A binder for this site on a Xanthomonas HAD family hydrolase faces a mixed chemical problem. Exposed leucines and a tryptophan lie among charged side chains, beside a strand with backbone groups available for hydrogen bonding. Covering the nonpolar surface is favorable, but any polar group stripped of water along the way needs a new partner.

The target sequence is: MPDRVGIIGLMDYLAAQRMPRAVATSTQRPLALRKLEAADLLWRFDAVCTASDVVHPKPAPDIYLLAARTLAVDPAHCLVLEDSPTGVRAALAAGMTPIQIPDLLEPDATVRALGHRILPSLVDAQRLLEARLSG

The starting binder, a nanobody, is: QVQLVESGGGLVQPGGSLRLSCAASGSIFGSYRTGWYRQAPGEQRESVASMFESGSTNYADSVKGRFTISRDNAKNTVALQMNSLKPEDTAVYYCHALTIRGGRITHYWGQGTQVTVSS

Nanobody residues are numbered sequentially along the chain, without an antibody numbering scheme. All structures and binding outcomes here are computational estimates, and none has been measured. Each trial mutates the parent sequence, meaning the best design so far, and is compared with it.

## Trial 1: H107N

Following H107N, the binder is predicted to bind the target far more tightly. In CDR3, H107 rests against target W43 and hydrogen bonds to the backbone of target W43 and F45. Asparagine keeps the W43 interactions and gives up the F45 bond. Meanwhile, binder framework residue Y37 gains hydrogen bonds to target D40 and W43, and binder Q44 loses contact with target D12. The smaller side chain may let the framework settle more favorably. H107N is carried forward.

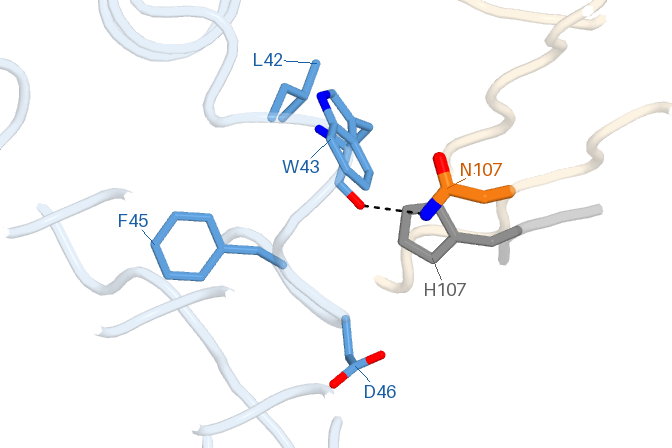
H107N is shown with the old side chain in gray, the new one in orange, and target L42, W43, F45 and D46 in blue. The close-ups each come from a single predicted structure, whose polar contacts are dashed; the text follows the consensus of the predictions, so the two can differ.

## Trial 2: R104I

With R104I, the binder is expected to bind much as before. The CDR3 arginine hydrogen bonds to the backbone of target T70, whereas isoleucine simply lies against that residue. Binder I100 also loses contact with target V48. The changes appear to be minor or to cancel, and the parent sequence stands.

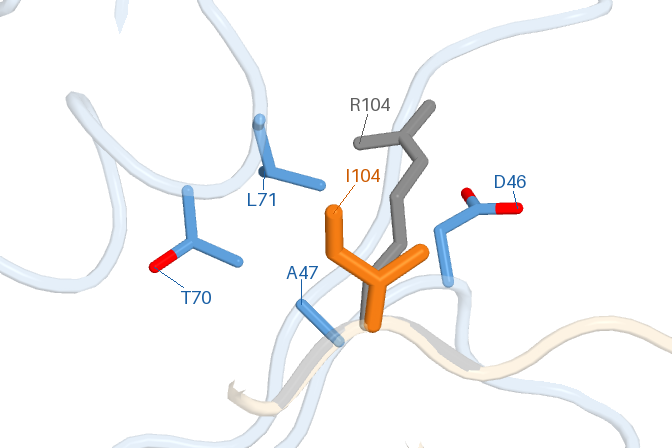
R104I is shown beside target D46, A47, T70 and L71.

## Trial 3: R104F

The R104F variant roughly keeps its predicted affinity. Phenylalanine likewise trades the hydrogen bond for packing against target T70, suggesting that the bond is dispensable and that an aromatic ring adds little. R104 stays.

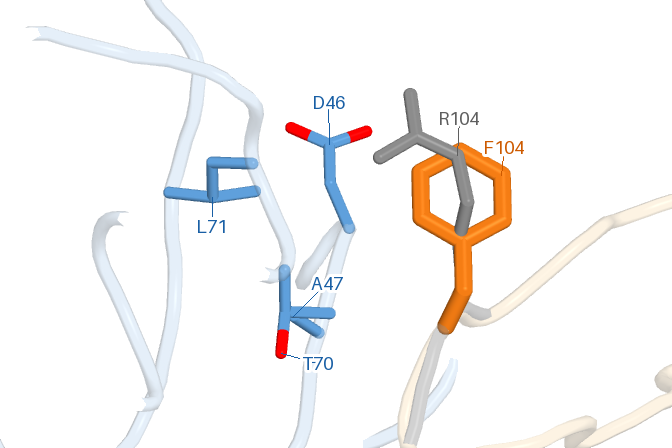
R104F is shown with target D46, A47, T70 and L71.

## Trial 4: R33V

Following R33V, modelled binding is tighter. In CDR1, R33 forms a salt bridge with target E37, while valine touches the glutamate without pairing with its charge. A surface salt bridge may not repay the cost of dehydrating its charges and immobilizing a long side chain, which could explain the gain. R33V joins the parent sequence.

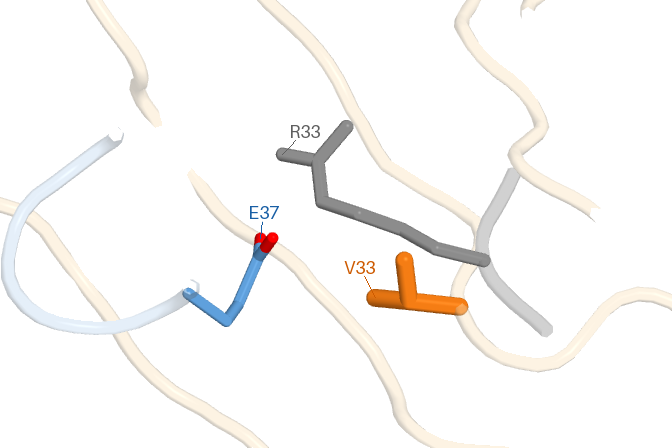
R33V is shown next to target E37.

## Trial 5: S31D

With S31D, the binder is predicted to hold the target about as well as before. Neither residue makes a lasting target contact from this CDR1 position. Neighboring binder Y32 loses its packing against target L42 at no evident cost. The mutation is not kept.

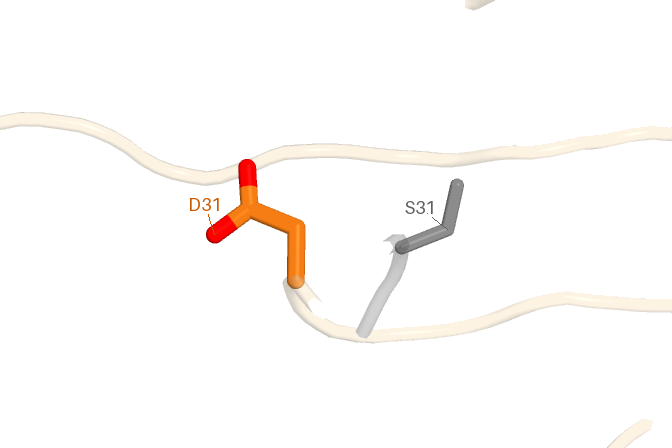
S31D is shown, with no target residue close enough to draw.

## Trial 6: T99E

The T99E variant has essentially unchanged computed affinity. Although it lies in CDR3, neither threonine nor glutamate steadily engages the target, so the added charge probably stays in water. The parent sequence retains T99.

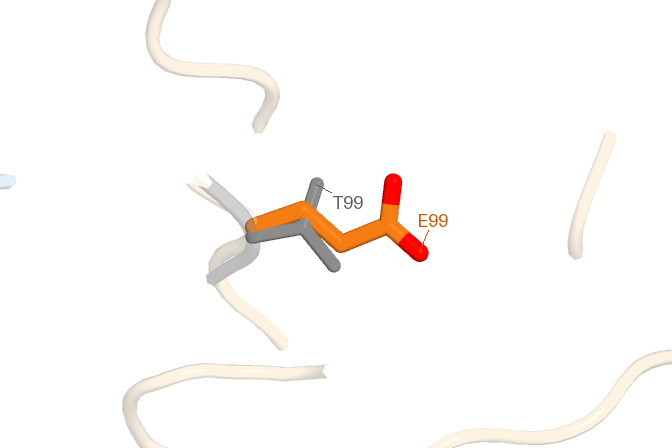
T99E is shown without target residues, as none is near enough.

## Trial 7: F52A

Following F52A, the binder is expected to bind less tightly. The CDR2 phenylalanine lies against R34 and E37 on a target helix, and alanine loses these contacts. Even charged side chains have nonpolar stems, and the ring plausibly contributes by covering them. F52 is retained.

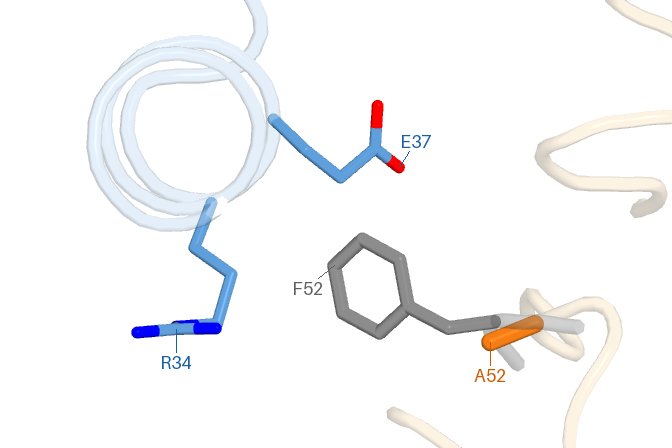
F52A is shown with target R34 and E37.

## Trial 8: G102R

With G102R, predicted binding stays about the same. This CDR3 glycine only grazes target T70, and the much larger arginine does no more. The loop seems to have room for a side chain here but no useful partner for it, and G102 remains.

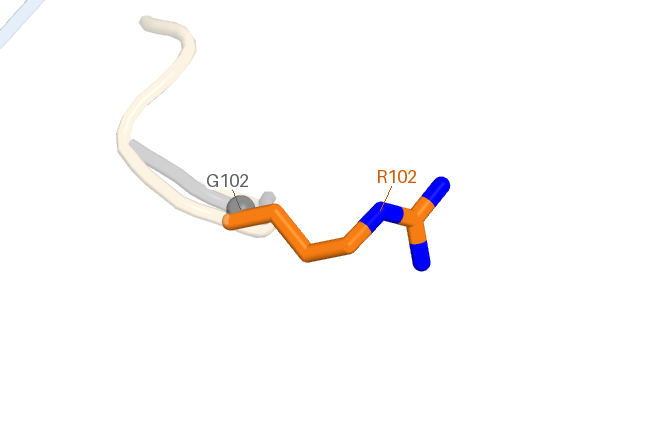
G102R is shown, with no target residue within drawing range.

## Trial 9: I100S

The I100S variant loses predicted affinity. Isoleucine in CDR3 packs against target L33 and V48, spanning helix and strand. Serine instead hydrogen bonds to target R29, and binder Q44 regains its bond to target D12. These polar gains apparently cannot replace the lost hydrophobic contact, so I100 is kept.

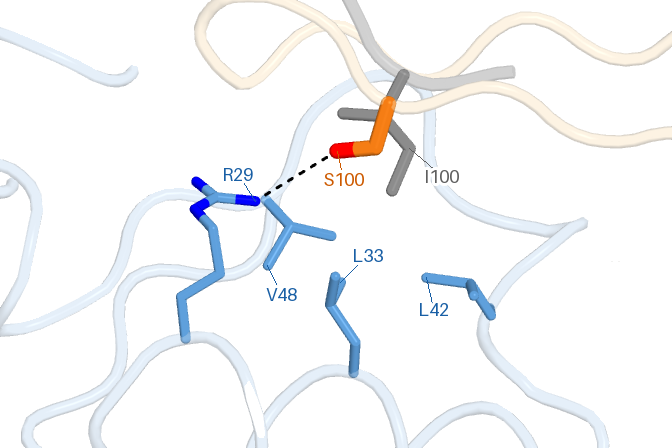
I100S is shown among target R29, L33, L42 and V48.

## Trial 10: I105Y

Following I105Y, the binder is predicted to bind far less tightly. In CDR3, I105 nestles against target L42, F45, D46, A47 and V48, and its backbone hydrogen bonds to that of target D46. The tyrosine variant cannot be placed reliably on the target, so its contacts are unknown. The ring may be too bulky for this spot, and the mutation is discarded.

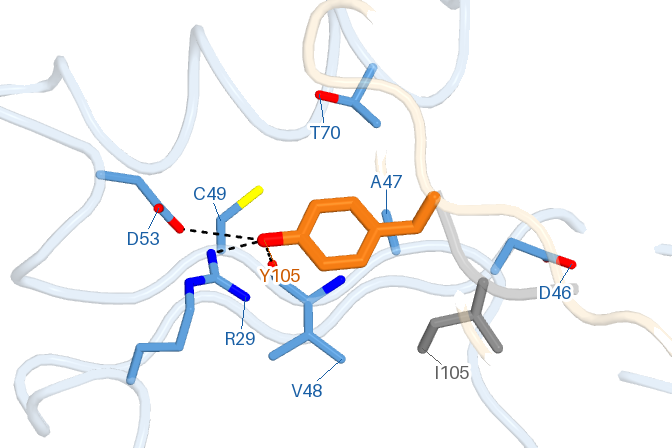
I105Y is shown with target residues including R29, D46, A47 and V48.

## Trial 11: I105M

With I105M, the binder is expected to bind much less avidly. Methionine preserves the backbone hydrogen bond and most of the packing, but loses target F45. So large a penalty, taken with the tyrosine result, suggests that hydrophobicity alone is insufficient and that the compact, branched shape of isoleucine matters. I105 stays.

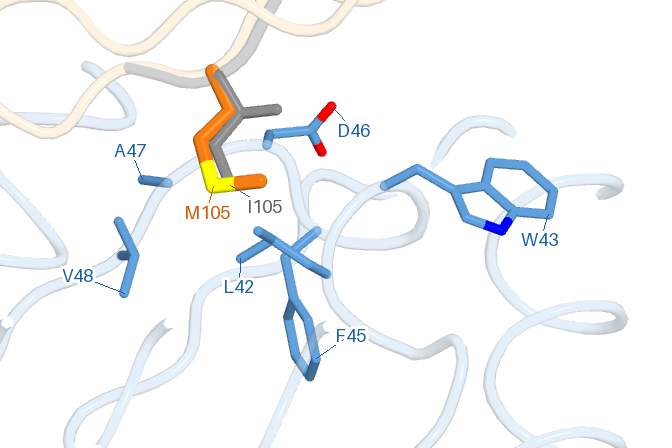
I105M is shown against target L42, W43, F45, D46, A47 and V48.

## Trial 12: R101T

The R101T variant keeps approximately the same modelled affinity. Neither side chain has a stable target partner at this CDR3 position, so the positive charge appears to contribute little. The parent sequence is unchanged.

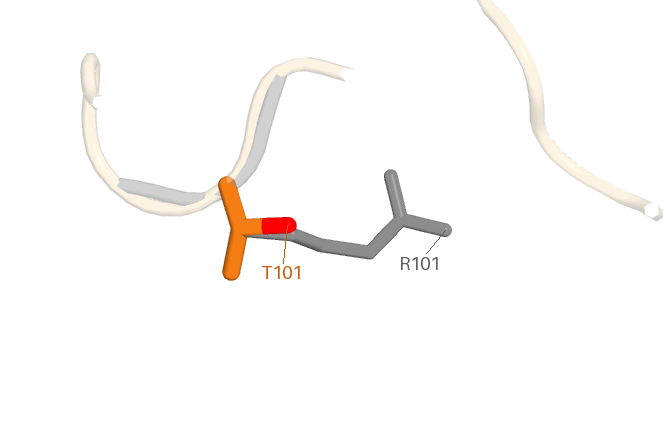
R101T is shown, with the target too distant to draw.

## Trial 13: H96Y

Following H96Y, computed binding is far weaker. Histidine at the base of CDR3 merely brushes target W43, whereas tyrosine packs against it. The added contact does not explain the loss, although a larger ring might disturb neighboring binder residues. H96 is retained.

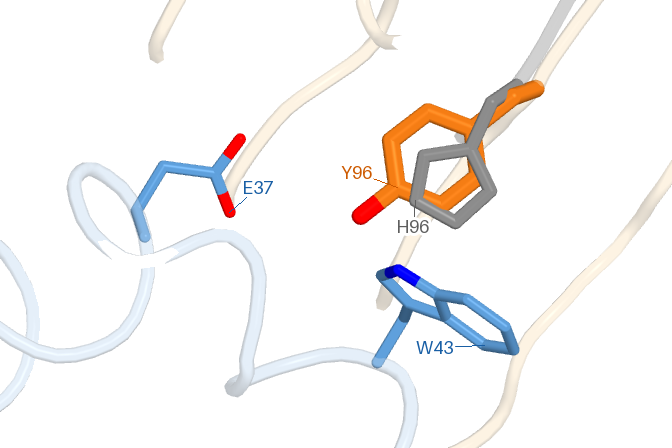
H96Y is shown near target E37 and W43.

## Trial 14: Y32Q

With Y32Q, the binder is predicted to bind more avidly. The CDR1 tyrosine contacts target L33 and L42, while glutamine has no persistent target contact. However, binder F52 now reaches target L33. Removing one ring may allow another to fit the helix better. Y32Q enters the parent sequence.

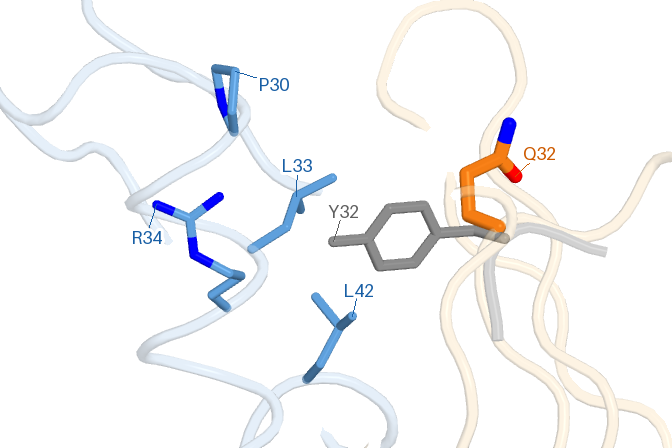
Y32Q is shown with target P30, L33, R34 and L42.

## Trial 15: S50K

The S50K variant loses modelled affinity. Serine in CDR2 touches target E37 and hydrogen bonds to it. Lysine bonds to that residue's backbone and forms salt bridges with target E37 and D40, but binder F52 loses its hold on target L33 and R34. Accommodating the long, charged side chain seems to cost more than the ion pairs return. S50 stays.

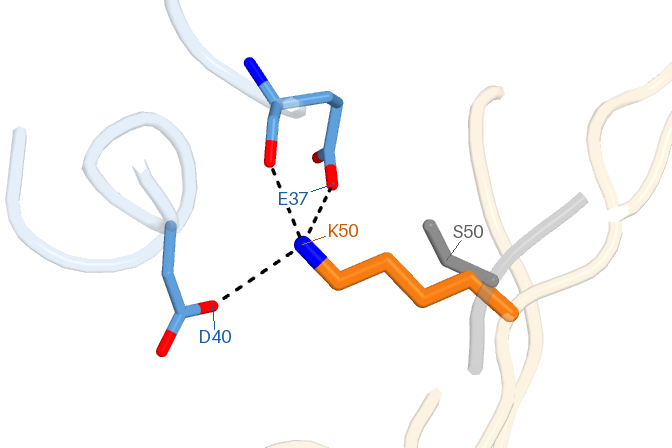
S50K is shown beside target E37 and D40.

## Trial 16: R104E

Following R104E, the binder is expected to bind less tightly. The hydrogen bond to the backbone of target T70 disappears, leaving only glancing contacts with target D46, A47 and T70. Because isoleucine and phenylalanine are tolerated without that bond, likelier causes are the lack of replacement packing or repulsion from target D46. R104 is kept.

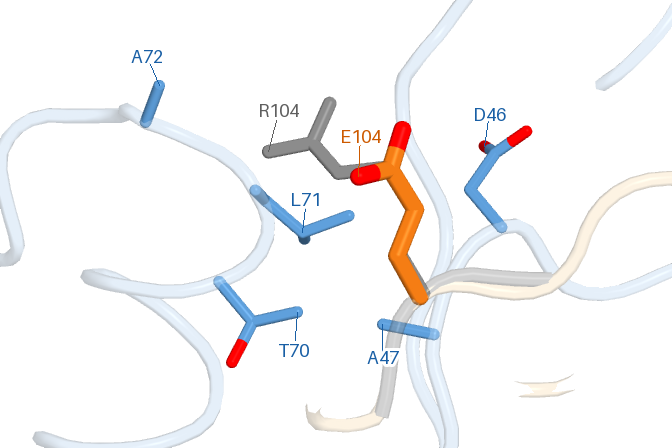
R104E is shown with target D46, A47, T70, L71 and A72.

## Trial 17: S50R

With S50R, the binder is predicted to bind far less avidly. Arginine touches target E37 as serine does, bonds to its backbone and adds a salt bridge. These contacts alone do not account for the loss. Together with the lysine result, it suggests that a long cation fits poorly here, and S50 remains.

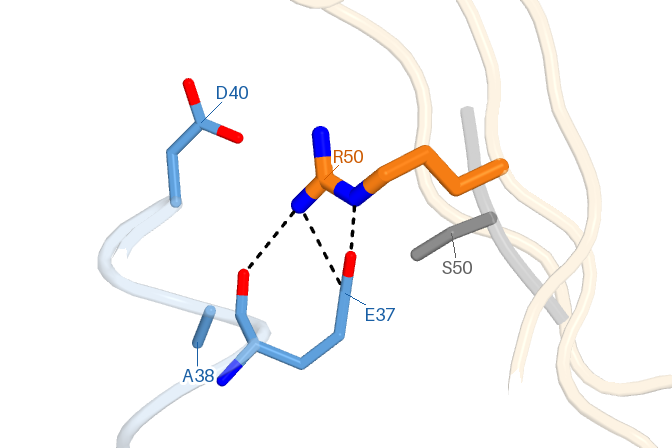
S50R is shown near target E37, A38 and D40.

## What the target favors

The best design is H107N+R33V+Y32Q, which has a confidently modelled interface and is predicted to bind far more tightly than the starting nanobody.

Its sequence is: QVQLVESGGGLVQPGGSLRLSCAASGSIFGSQVTGWYRQAPGEQRESVASMFESGSTNYADSVKGRFTISRDNAKNTVALQMNSLKPEDTAVYYCHALTIRGGRITNYWGQGTQVTVSS

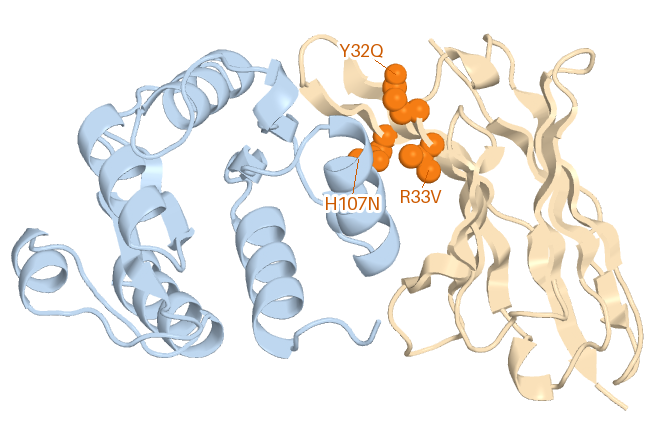
The final complex is shown with the target in pale blue, the binder in pale orange and the side chains changed by H107N+R33V+Y32Q as orange spheres.

The predictions favor a binder built around closely fitted nonpolar side chains: branched I105 against the target strand, hydrophobic I100 across target L33 and V48, and aromatic F52 along the helix. Binder Y37, L98, N107 and W109 surround target W43, with the small, polar asparagine preferred to histidine at 107; the other three are untested by mutation. The backbones of binder G103 and I105 pair with target V48 and D46, while a small hydrogen bonding serine at binder position 50 suits target E37.

In CDR1, predicted binding benefits from glutamine in place of tyrosine at 32 and valine in place of arginine at 33. Binder positions 31, 99, 101 and 102 are indifferent to the mutations tried, and 104 accepts arginine, isoleucine or phenylalanine. The predictions argue against shrinking binder F52 or I100, reshaping I105, and placing tyrosine at 96 or glutamate at 104. They also disfavor long cations at binder positions 33 and 50, even though these form salt bridges with target E37.